# Antibody substitutions against a mycobacterial serine/threonine kinase

This site mixes aliphatic and aromatic side chains with acidic and basic ones, so a binder must cover nonpolar surface without stranding charges away from water. The target is a serine/threonine protein kinase from an unclassified Mycobacterium, possibly just one domain, and the binder is an antibody Fv. Structures and outcomes alike are computed, with each effect drawn from comparing predicted interfaces rather than from measurement.

Target: MVPTFPALADPAATLRDLLPAGYSSDTCQAIDRGAALAAMSCGPNSLAGGPTSAVYQIFADHAALQKAFSAVVNGVDWTATTCPGAKSPDPIPLRISDGTTYGSVACGRARTFQTDRDGAVVWTRDTDNFLGVAWAVYQGQSYPANLYAWLRAQVT

Starting Fv: VH: QVQLVQSGAEVKKPGSSVKVSCKTSGGFFSSDSINWVRQAPGQGPEWMGRVILISGTTNYAQKFQGRITITADKSTSTAYMELSSLTSEDTAIYYCARLQPYGLALFLGYWGQGTLVTVSS VL: QSVLTQPPSASGTPGQRVTISCSGSSSDIEKRNINWYQHLPGTAPKLLMSSTIGPASGVPARFSGSKSGTSASLAISGLRSEDEADYYCASLDYDTNDFVFGGGTKLTVL

Modelled complex:
Amino acid sequence: MVPTFPALADPAATLRDLLPAGYSSDTCQAIDRGAALAAMSCGPNSLAGGPTSAVYQIFADHAALQKAFSAVVNGVDWTATTCPGAKSPDPIPLRISDGTTYGSVACGRARTFQTDRDGAVVWTRDTDNFLGVAWAVYQGQSYPANLYAWLRAQVT
Amino acid sequence: QVQLVQSGAEVKKPGSSVKVSCKTSGGFFSSDSINWVRQAPGQGPEWMGRVILISGTTNYAQKFQGRITITADKSTSTAYMELSSLTSEDTAIYYCARLQPYGLALFLGYWGQGTLVTVSS
Amino acid sequence: QSVLTQPPSASGTPGQRVTISCSGSSSDIEKRNINWYQHLPGTAPKLLMSSTIGPASGVPARFSGSKSGTSASLAISGLRSEDEADYYCASLDYDTNDFVFGGGTKLTVL
């Protein structure tokens, strides 16, 4: 007998349960999923240093997740920056408090309307095939320290 | 799901103004906007301008600067586009549209049904 | 300001492959996201795909997009009568942040 692997019964509900803390029920909306199993866009996160906009997605497998991560960091709307504590703008491991690799993270600036200064982070949760893309409208703040700190607080 | 519903068709005389409404539903992110695009008979679509609904910030295409005003009412989730000093060349279908994100990229992916504005004497 | 140029018309018979081009006059197409819309009279435009990111959800597999340094292309294989429509390319102008549309291509299915 060949085992049947469970498909996600409700990918949108699964994604909703994976969202970072700091969103209310009216802040996020399902969007066209494209190649993802589910996708949501969110407005302002309520936590300190949190993004003003984000897109969250889950994928069928690791290969699809890595393709999506690469599409962001190699896209025309992304300008790479060095995450706090990193040596280069290259993506780095995103680790939880016990040292386990949670996924990958990259820091950058997002091109938006009439500016390329919006701070942005993109990261993965590898076990959940989850991709987060989040950005904050530039307000004179040093980038990307506040947004990256917000992300680090969600991982532990 | 994102939806956009526009006001009904209008017939206007040259020299007058028109104000088209666009009511939208669904959550917003900080850079989301209501964009206005028109298409005159026999011509391609033409972007006119936008308002960012959360902040009220506007941008206008240079062709329409001085004639166009785009506003937003956050309490009703409704944007308005007003075009003044109308001529017969302003006869077109006027669309409102919202951004559809995909990763970091943003596209005009959600569209209203269109509002026909006819300018005739 | 950017200009996107399309042929005004294209045609094919059912089952054929048709390609619609989009070229920029003032900037490198390779450095831009080029979007494709299908527009049927009396309806709102429908986003089909980005040349960089791929198809929107629910777009039939017979639609495909590609991009090279001077142009972008929308291809429709297995042409069907329901594909008869106007097709527009569009992009964000990175200098002004205006959205720019091509003049459109009327596709006729013979």
């Amino acid at each position: 007998m060949v085992p049947t692997f469970p498909a996600l019964a409700d990918p949108a509900a699964t994604l909703r349960d994976l969202l970072p803390a700091g969103y209310s029920s009216d802040t996020c909306q399902a969007i066209d999923r494209g190649a993802a199993l589910a996708a949501m866009s969110c407005g302002p996160n309520s936590l300190a240093g949190g993004p003003t906009s984000a897109v969250y997605q889950i994928f069928a497998d690791h290969a699809a997740l890595q393709k999506a991560f690469s599409a962001v960091v190699n896209g025309v709307d992304w300008t790479a920056t060095t995450c706090p504590g990193a040596k280069s703008p290259d993506p780095i491991p995103l680790r939880i408090s016990d040292g386990t690799t949670y996924g990958s993270v990259a820091c950058g600036r997002a091109r938006t309307f009439q500016t390329d200064r919006d701070g942005a982070v993109v990261w993965t949760r590898d076990t959940d095939n989850f991709l987060g893309v989040a950005w904050a409208v530039y307000q004179g703040q040093s980038y990307p320290a506040n947004l990256y700190a917000w992300l680090r607080a969600q991982v532990t | 799901q994102v939806q956009l519903v526009q006001s009904g068709a209008e017939v206007k005389k040259p020299g007058s103004s028109v104000k088209v409404s666009c009511k939208t539903s669904g959550g917003f992110f900080s850079s989301d906007s209501i964009n206005w695009v028109r298409q005159a008979p026999g011509q391609g679509p033409e972007w006119m301008g936008r308002v960012i609904l959360i902040s009220g910030t506007t941008n206008y295409a240079q062709k329409f600067q001085g004639r166009i005003t785009i506003t937003a009412d956050k309490s009703t989730s409704t944007a308005y586009m007003e075009l003044s000093s109308l001529t017969s060349e302003d006869t077109a279908i006027y669309y409102c549209a919202r951004l559809q994100p995909y990763g970091l990229a943003l596209f005009l992916g959600y569209w209203g049904q269109g509002t026909l504005v006819t300018v005739s004497s | 300001q950017s200009v996107l140029t399309q042929p005004p018309s294209a045609s094919g018979t059912p089952g054929q492959r048709v390609t619609i081009s989009c070229s920029g006059s003032s900037s490198d197409i390779e450095k831009r996201n080029i979007n494709w819309y299908q527009h049927l009279p009396g309806t709102a435009p429908k986003l089909l795909m980005s040349s960089t990111i791929g198809p929107a959800s629910g777009v039939p597999a017979r639609f495909s997009g590609s991009k090279s340094g001077t142009s972008a292309s929308l291809a429709i294989s297995g042409l069907r009568s329901e594909d008869e429509a106007d097709y527009y390319c569009a992009s964000l102008d990175y200098d002004t942040n205006d959205f720019v549309f091509g003049g459109g291509t009327k596709l006729t299915v013979l």

Numbering is sequential along each chain. Binder residues are marked heavy or light, and unmarked residues are the target's. Each variant is built on and compared with the incumbent, the best design so far.

## Heavy Phe29Leu/Gly103Pro

In mutant heavy Phe29Leu/Gly103Pro, predicted binding is preserved. Heavy Pro103 rests on Val55 and Val133, which glycine only grazed, while heavy Leu29 gives up the contact with Ser53. Gain and loss may cancel, and the starting design remains the incumbent.

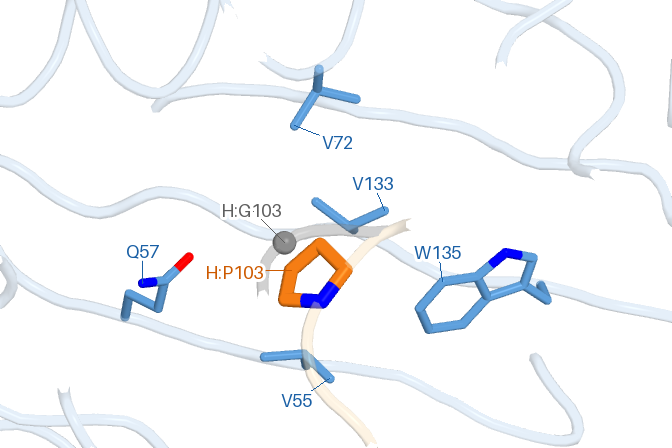
Heavy Gly103Pro near Val55 and Val133, with the old side chain gray, the new one orange and target residues blue. Dashes in these pictures mark polar contacts in a single prediction; the text goes by what most predictions agree on, which may be fewer bonds.

## Heavy Leu104Val, light Asn97Gln

With this pair, binding holds steady, per the model. Heavy Leu104 occupies a largely nonpolar pocket formed by Val72, Asp77, Trp78, Val133 and Trp135; valine reaches only Val133. Light Gln97 leaves Phe113. The contacts do not explain why these losses are tolerated, and neither substitution is kept.

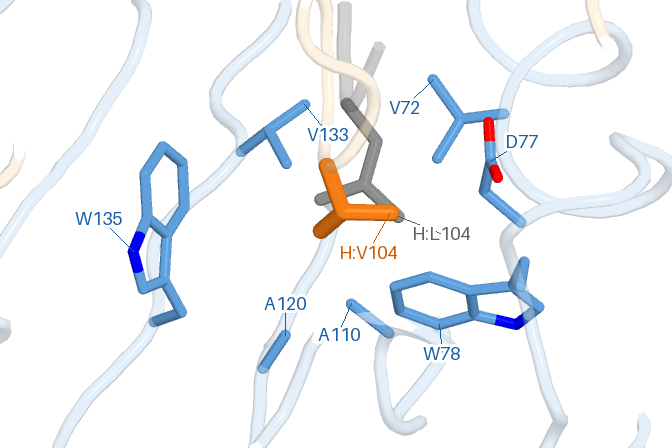
Heavy Leu104Val among Val72, Trp78, Val133 and Trp135.

## Heavy Pro101Tyr, light Tyr94Arg

Given these substitutions, the model expects improved binding. Heavy Tyr101 trades proline's contacts with Ile31 and Val55 for packing on Trp135 and a hydrogen bond to the Phe113 backbone. Light Arg94 replaces a hydrogen bond to Asp77 with a salt bridge and bonds to the Arg111 backbone, plausibly offsetting the nearby like charge. Either could be responsible, and both carry forward.

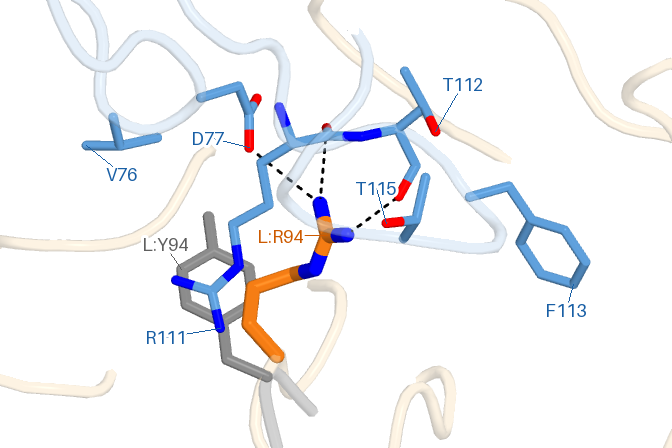
Light Tyr94Arg beside Asp77 and Arg111.

## Heavy Ile54Val/Tyr101Asn

Evaluating heavy Ile54Val/Tyr101Asn suggests much poorer binding. Heavy Asn101 still meets Trp135 but loses the bond to Phe113, and heavy Val54 drops a marginal touch on Gln114. A small amide probably covers tryptophan less well than an aromatic ring. The incumbent stands.

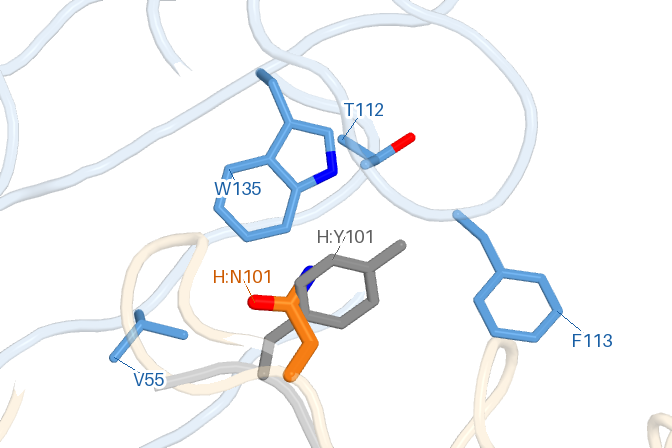
Heavy Tyr101Asn near Phe113 and Trp135.

## Heavy Ser30Lys/Ser31Leu, light Thr52Glu/Ser57Leu

In this mutant, predicted binding is greatly diminished. The leucines at heavy 31 and light 57 forfeit hydrogen bonds to Ser53 and Asp32, respectively, though the former gains Pro44. Neither new charge finds a steady partner. The pose shifts, obscuring individual effects, and the variant is dropped.

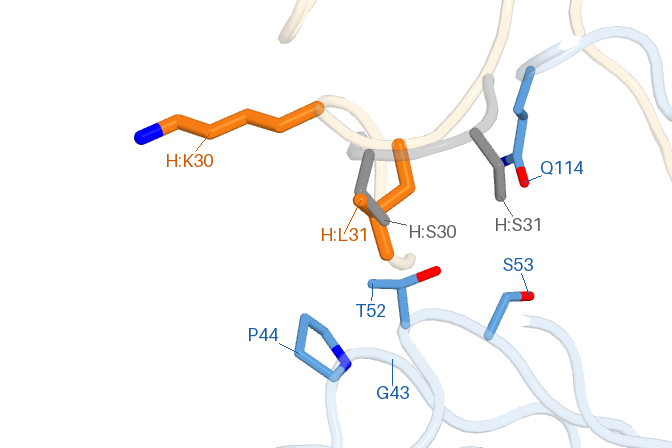
Heavy Ser30Lys/Ser31Leu near Pro44, Thr52 and Ser53.

## Light Arg32Tyr/Ile53Ser/Ala56Arg/Asn97Asp

With these substitutions, modelled binding rises. Light Arg56 and light Asp97, at formerly marginal positions, form salt bridges with Asp32 and Arg111, respectively. Light Tyr32 lies against Val76, where arginine made no steady contact, and light Ser53 bonds to Ala35 backbone to backbone. Charge matching is a plausible contributor, though not isolated. The whole set joins the incumbent.

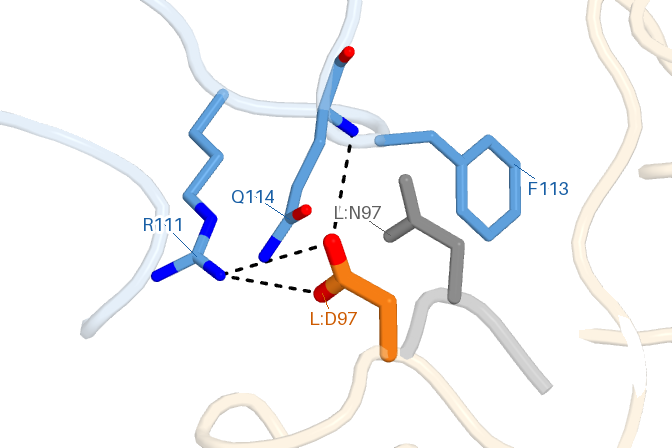
Light Asn97Asp beside Arg111 and Phe113.

## Heavy Arg50Gly/Tyr102Arg

Given heavy Arg50Gly/Tyr102Arg, the model expects sharply diminished binding. Heavy Arg102 keeps tyrosine's contact with Arg33 and adds a salt bridge to Asp32, but heavy Gly50 and light Asp97 both lose Phe113. Lost packing, or crowding of positive charges near Arg33, may outweigh the new bridge. The pair is discarded.

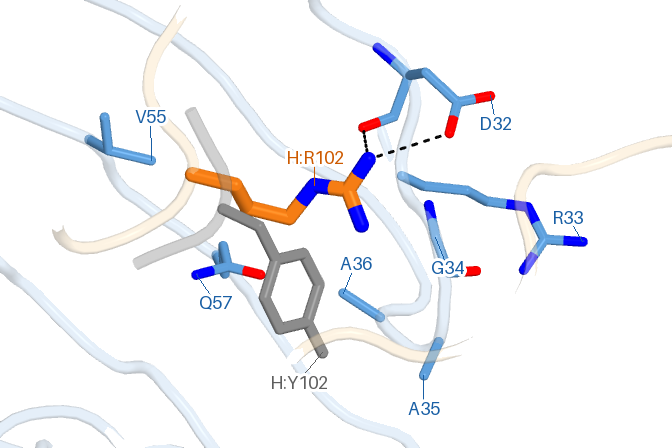
Heavy Tyr102Arg near Asp32, Arg33 and Gln57.

## Heavy Gly103Ala, light Arg94Tyr

Evaluating this pair suggests poorer binding. Light Tyr94 reverts to a neutral hydrogen bond with Asp77 and loses the bonds to the Arg111 and Thr112 backbone. Heavy Ala103 loses glycine's backbone bond to Gln57. The result fits a preference for arginine at light 94 without proving it, and the incumbent stays.

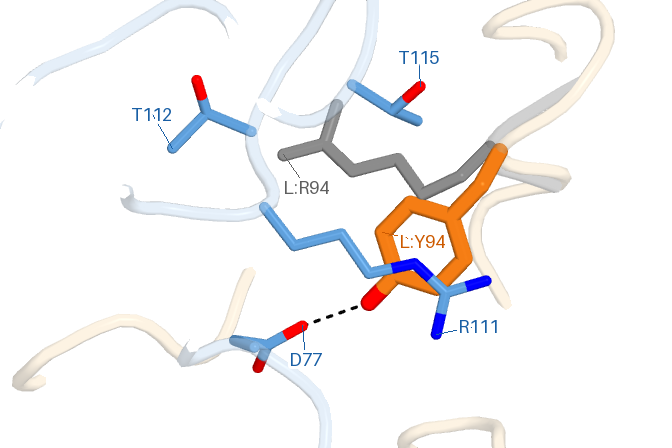
Light Arg94Tyr near Asp77 and Arg111, with the old binder laid onto the new pose.

## Heavy Phe28Trp/Leu104Phe/Leu106Glu, light Arg94Ser

In this mutant, predicted binding is severely diminished. No reliable pose emerges, so new contacts cannot be read. The substitutions enlarge heavy Phe28, which lay along Thr27 to Gln29, and the pocket leucine; they also charge a neighbor of Phe113 and remove the arginine paired with Asp77. None is retained.

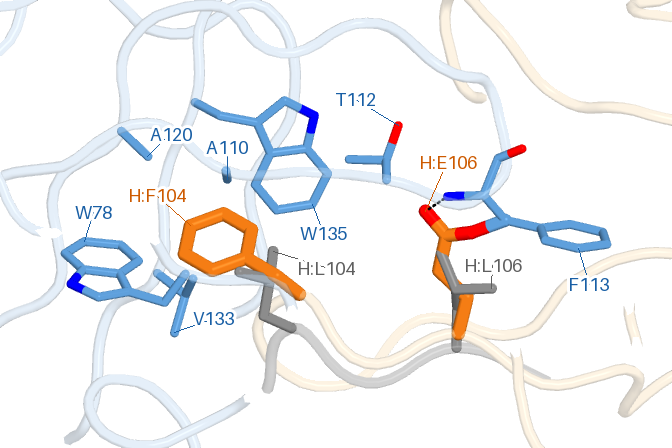
Heavy Leu104Phe/Leu106Glu near Trp78, Phe113 and Trp135.

## Heavy Leu104Phe, light Tyr32Arg

With this pair, binding drops steeply, per the model. Heavy Phe104 stays in the pocket, gaining Ala120 and losing Asp77, while light Arg32 abandons Val76. The rigid ring may fit poorly despite its contacts, or the lost tyrosine packing may matter more. The incumbent is unchanged.

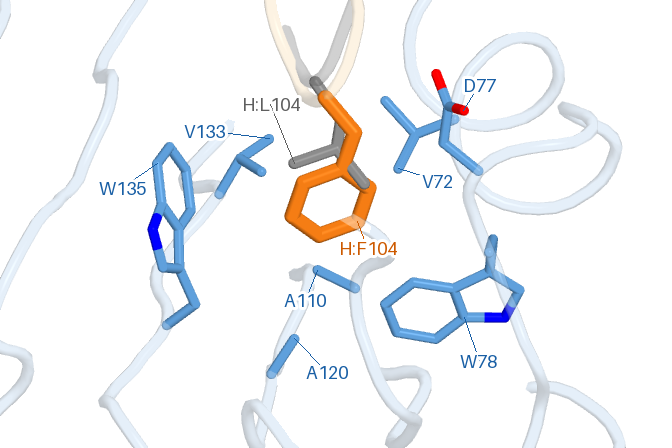
Heavy Leu104Phe among Val72, Trp78, Ala120 and Trp135.

## Heavy Phe29Leu/Ser33Ala

Given heavy Phe29Leu/Ser33Ala, the model expects improved binding. Neither new side chain steadily touches the target, and heavy Ser33 had only brushed Phe113. Elsewhere, heavy Tyr102 gains hydrogen bonds to Gln57 and the Arg33 backbone, so the effect may be indirect, through loop positioning. Both substitutions carry forward.

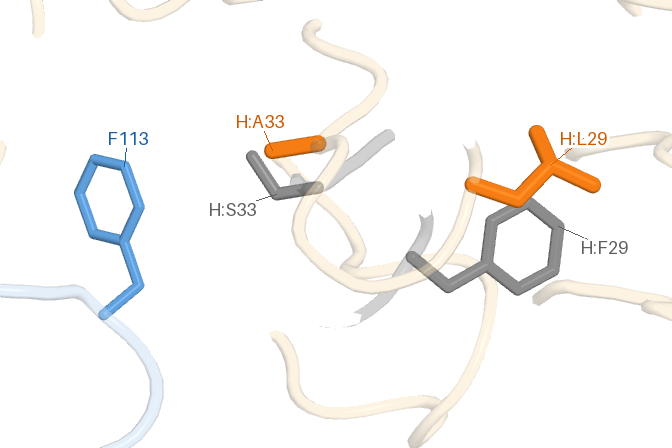
Heavy Phe29Leu/Ser33Ala, shown with Phe113.

## Light Lys31Arg/Ser53Gly

Evaluating light Lys31Arg/Ser53Gly suggests poorer binding. Light Arg31 keeps lysine's hold on Val76 and adds bonds to the Asn74 and Gly75 backbone; light Gly53 keeps the Ala35 bond. The local contacts do not explain the decline, although heavy Tyr102 loses Arg33. The variant is set aside.

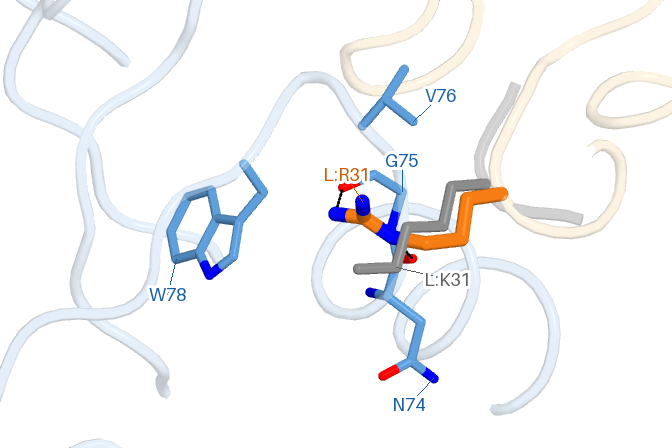
Light Lys31Arg beside Asn74, Gly75 and Val76.

## Heavy Tyr101Pro/Leu104Ala/Phe107Leu, light Asp97Asn

In this mutant, predicted binding is greatly diminished. Heavy Pro101 leaves Trp135 for Ser41, heavy Ala104 only skims the pocket, and light Asn97 cannot keep the Arg111 salt bridge. Heavy 107 has no steady contact either way. The pose shifts, probably because several supports go at once, and the incumbent stands.

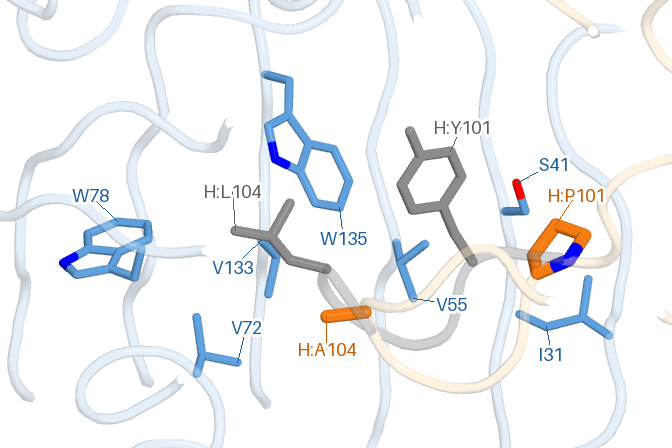
Heavy Tyr101Pro/Leu104Ala near Ser41, Val133 and Trp135.

## Heavy Ile52Ala, light Ser53Ile

With this pair, modelled binding drops sharply. Heavy Ala52 hardly reaches Phe113, against which isoleucine packed, whereas light Ile53 retains the backbone bond to Ala35. Reduced cover of Phe113 is the more visible explanation, though it is not tested alone. Neither substitution is kept.

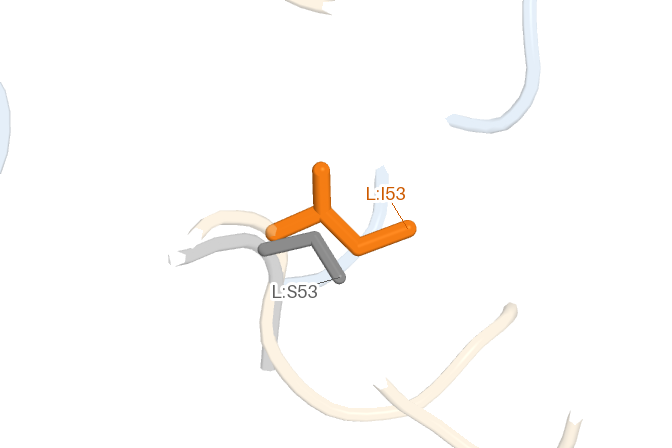
Light Ser53Ile, with no target residue close enough to draw.

## Heavy Ile52Val/Leu104Tyr

Given heavy Ile52Val/Leu104Tyr, the model expects diminished binding. Heavy Val52 still meets Phe113. In a shifted pose, heavy Tyr104 leaves both tryptophans, lies against Ala71 and Val72, and hydrogen-bonds to Gln57. Its bulk and hydroxyl seem ill suited to the pocket, and the incumbent remains.

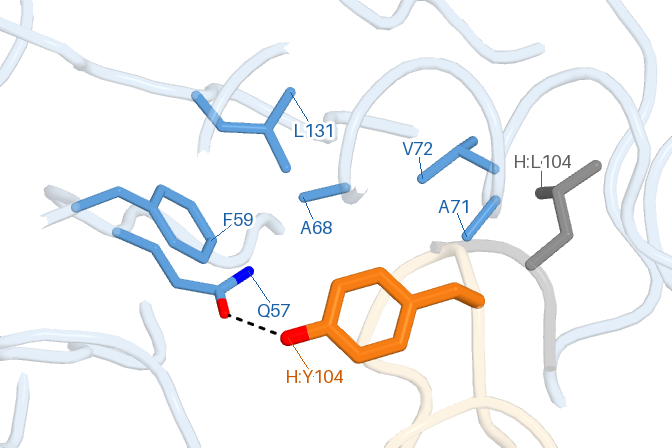
Heavy Leu104Tyr near Gln57, Ala71 and Val72, with the old binder laid onto the new pose.

## Heavy Tyr102Asp/Leu104Lys

Evaluating heavy Tyr102Asp/Leu104Lys suggests poorer binding. The Fv adopts another pose, in which heavy Asp102 loses Arg33 and Gln57 and heavy Lys104 has no steady contact. Burying a charge in the mostly nonpolar pocket is probably costly. The pair is discarded.

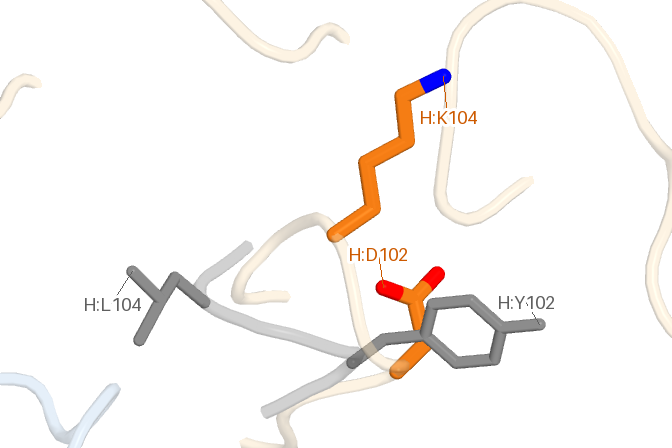
Heavy Tyr102Asp/Leu104Lys, with the old binder laid onto the new pose and no target residue close enough to draw.

## Heavy Leu104Arg, light Arg56Lys

In this mutant, predicted binding is severely diminished. The pose again differs: heavy Arg104 leaves the pocket and light Lys56 loses Asp32. Asp77 apparently does not make the pocket hospitable to a positive charge. The incumbent stays.

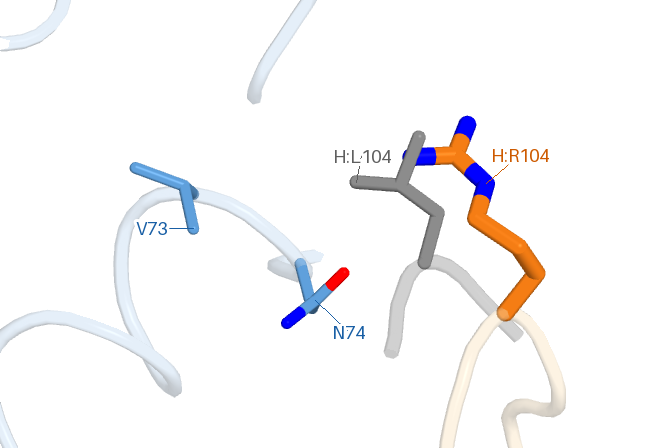
Heavy Leu104Arg near Val73 and Asn74, with the old binder laid onto the new pose.

## The resulting design

The best design carries heavy Phe29Leu/Ser33Ala/Pro101Tyr and light Arg32Tyr/Ile53Ser/Ala56Arg/Tyr94Arg/Asn97Asp. It is predicted to bind far better than the start, with a confidently modelled interface.

Final Fv: VH: QVQLVQSGAEVKKPGSSVKVSCKTSGGFLSSDAINWVRQAPGQGPEWMGRVILISGTTNYAQKFQGRITITADKSTSTAYMELSSLTSEDTAIYYCARLQYYGLALFLGYWGQGTLVTVSS VL: QSVLTQPPSASGTPGQRVTISCSGSSSDIEKYNINWYQHLPGTAPKLLMSSTSGPRSGVPARFSGSKSGTSASLAISGLRSEDEADYYCASLDRDTDDFVFGGGTKLTVL

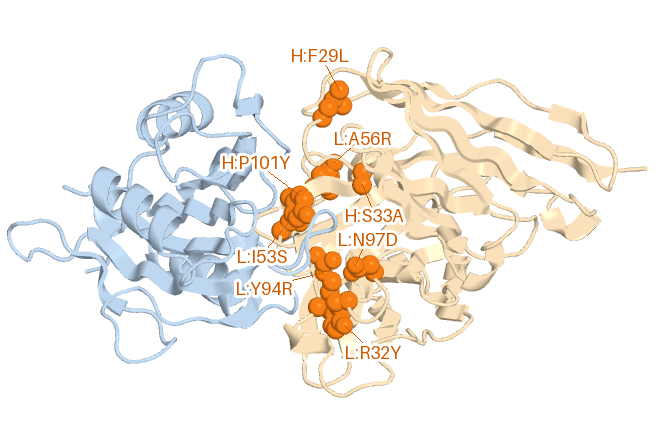
The final complex, with the target pale blue, the binder pale orange and side chains that differ from the start as orange spheres.

## What the target asks of a binder

The predictions favor a medium aliphatic side chain at heavy 104, in the pocket lined by Val72, Trp78, Val133 and Trp135. Leucine is retained there, and valine appears tolerated in the starting background. They also favor covering Phe113 with heavy Arg50, Ile52, Leu99 and Leu106 and light Leu92. Tyrosines suit heavy 101 against Trp135, heavy 102 against Arg33 and Gln57, and light 32 against Val76.

The favored charges complement the target's: arginine at light 94 by Asp77, arginine at light 56 by Asp32, and aspartate at light 97 by Arg111.

The predictions disfavor aromatic, charged or very small residues at heavy 104, and trimming heavy 50 to glycine or heavy 52 to alanine. An added salt bridge or hydrogen bond does not guarantee a predicted gain. Because every variant combines substitutions, each positional preference remains an inference.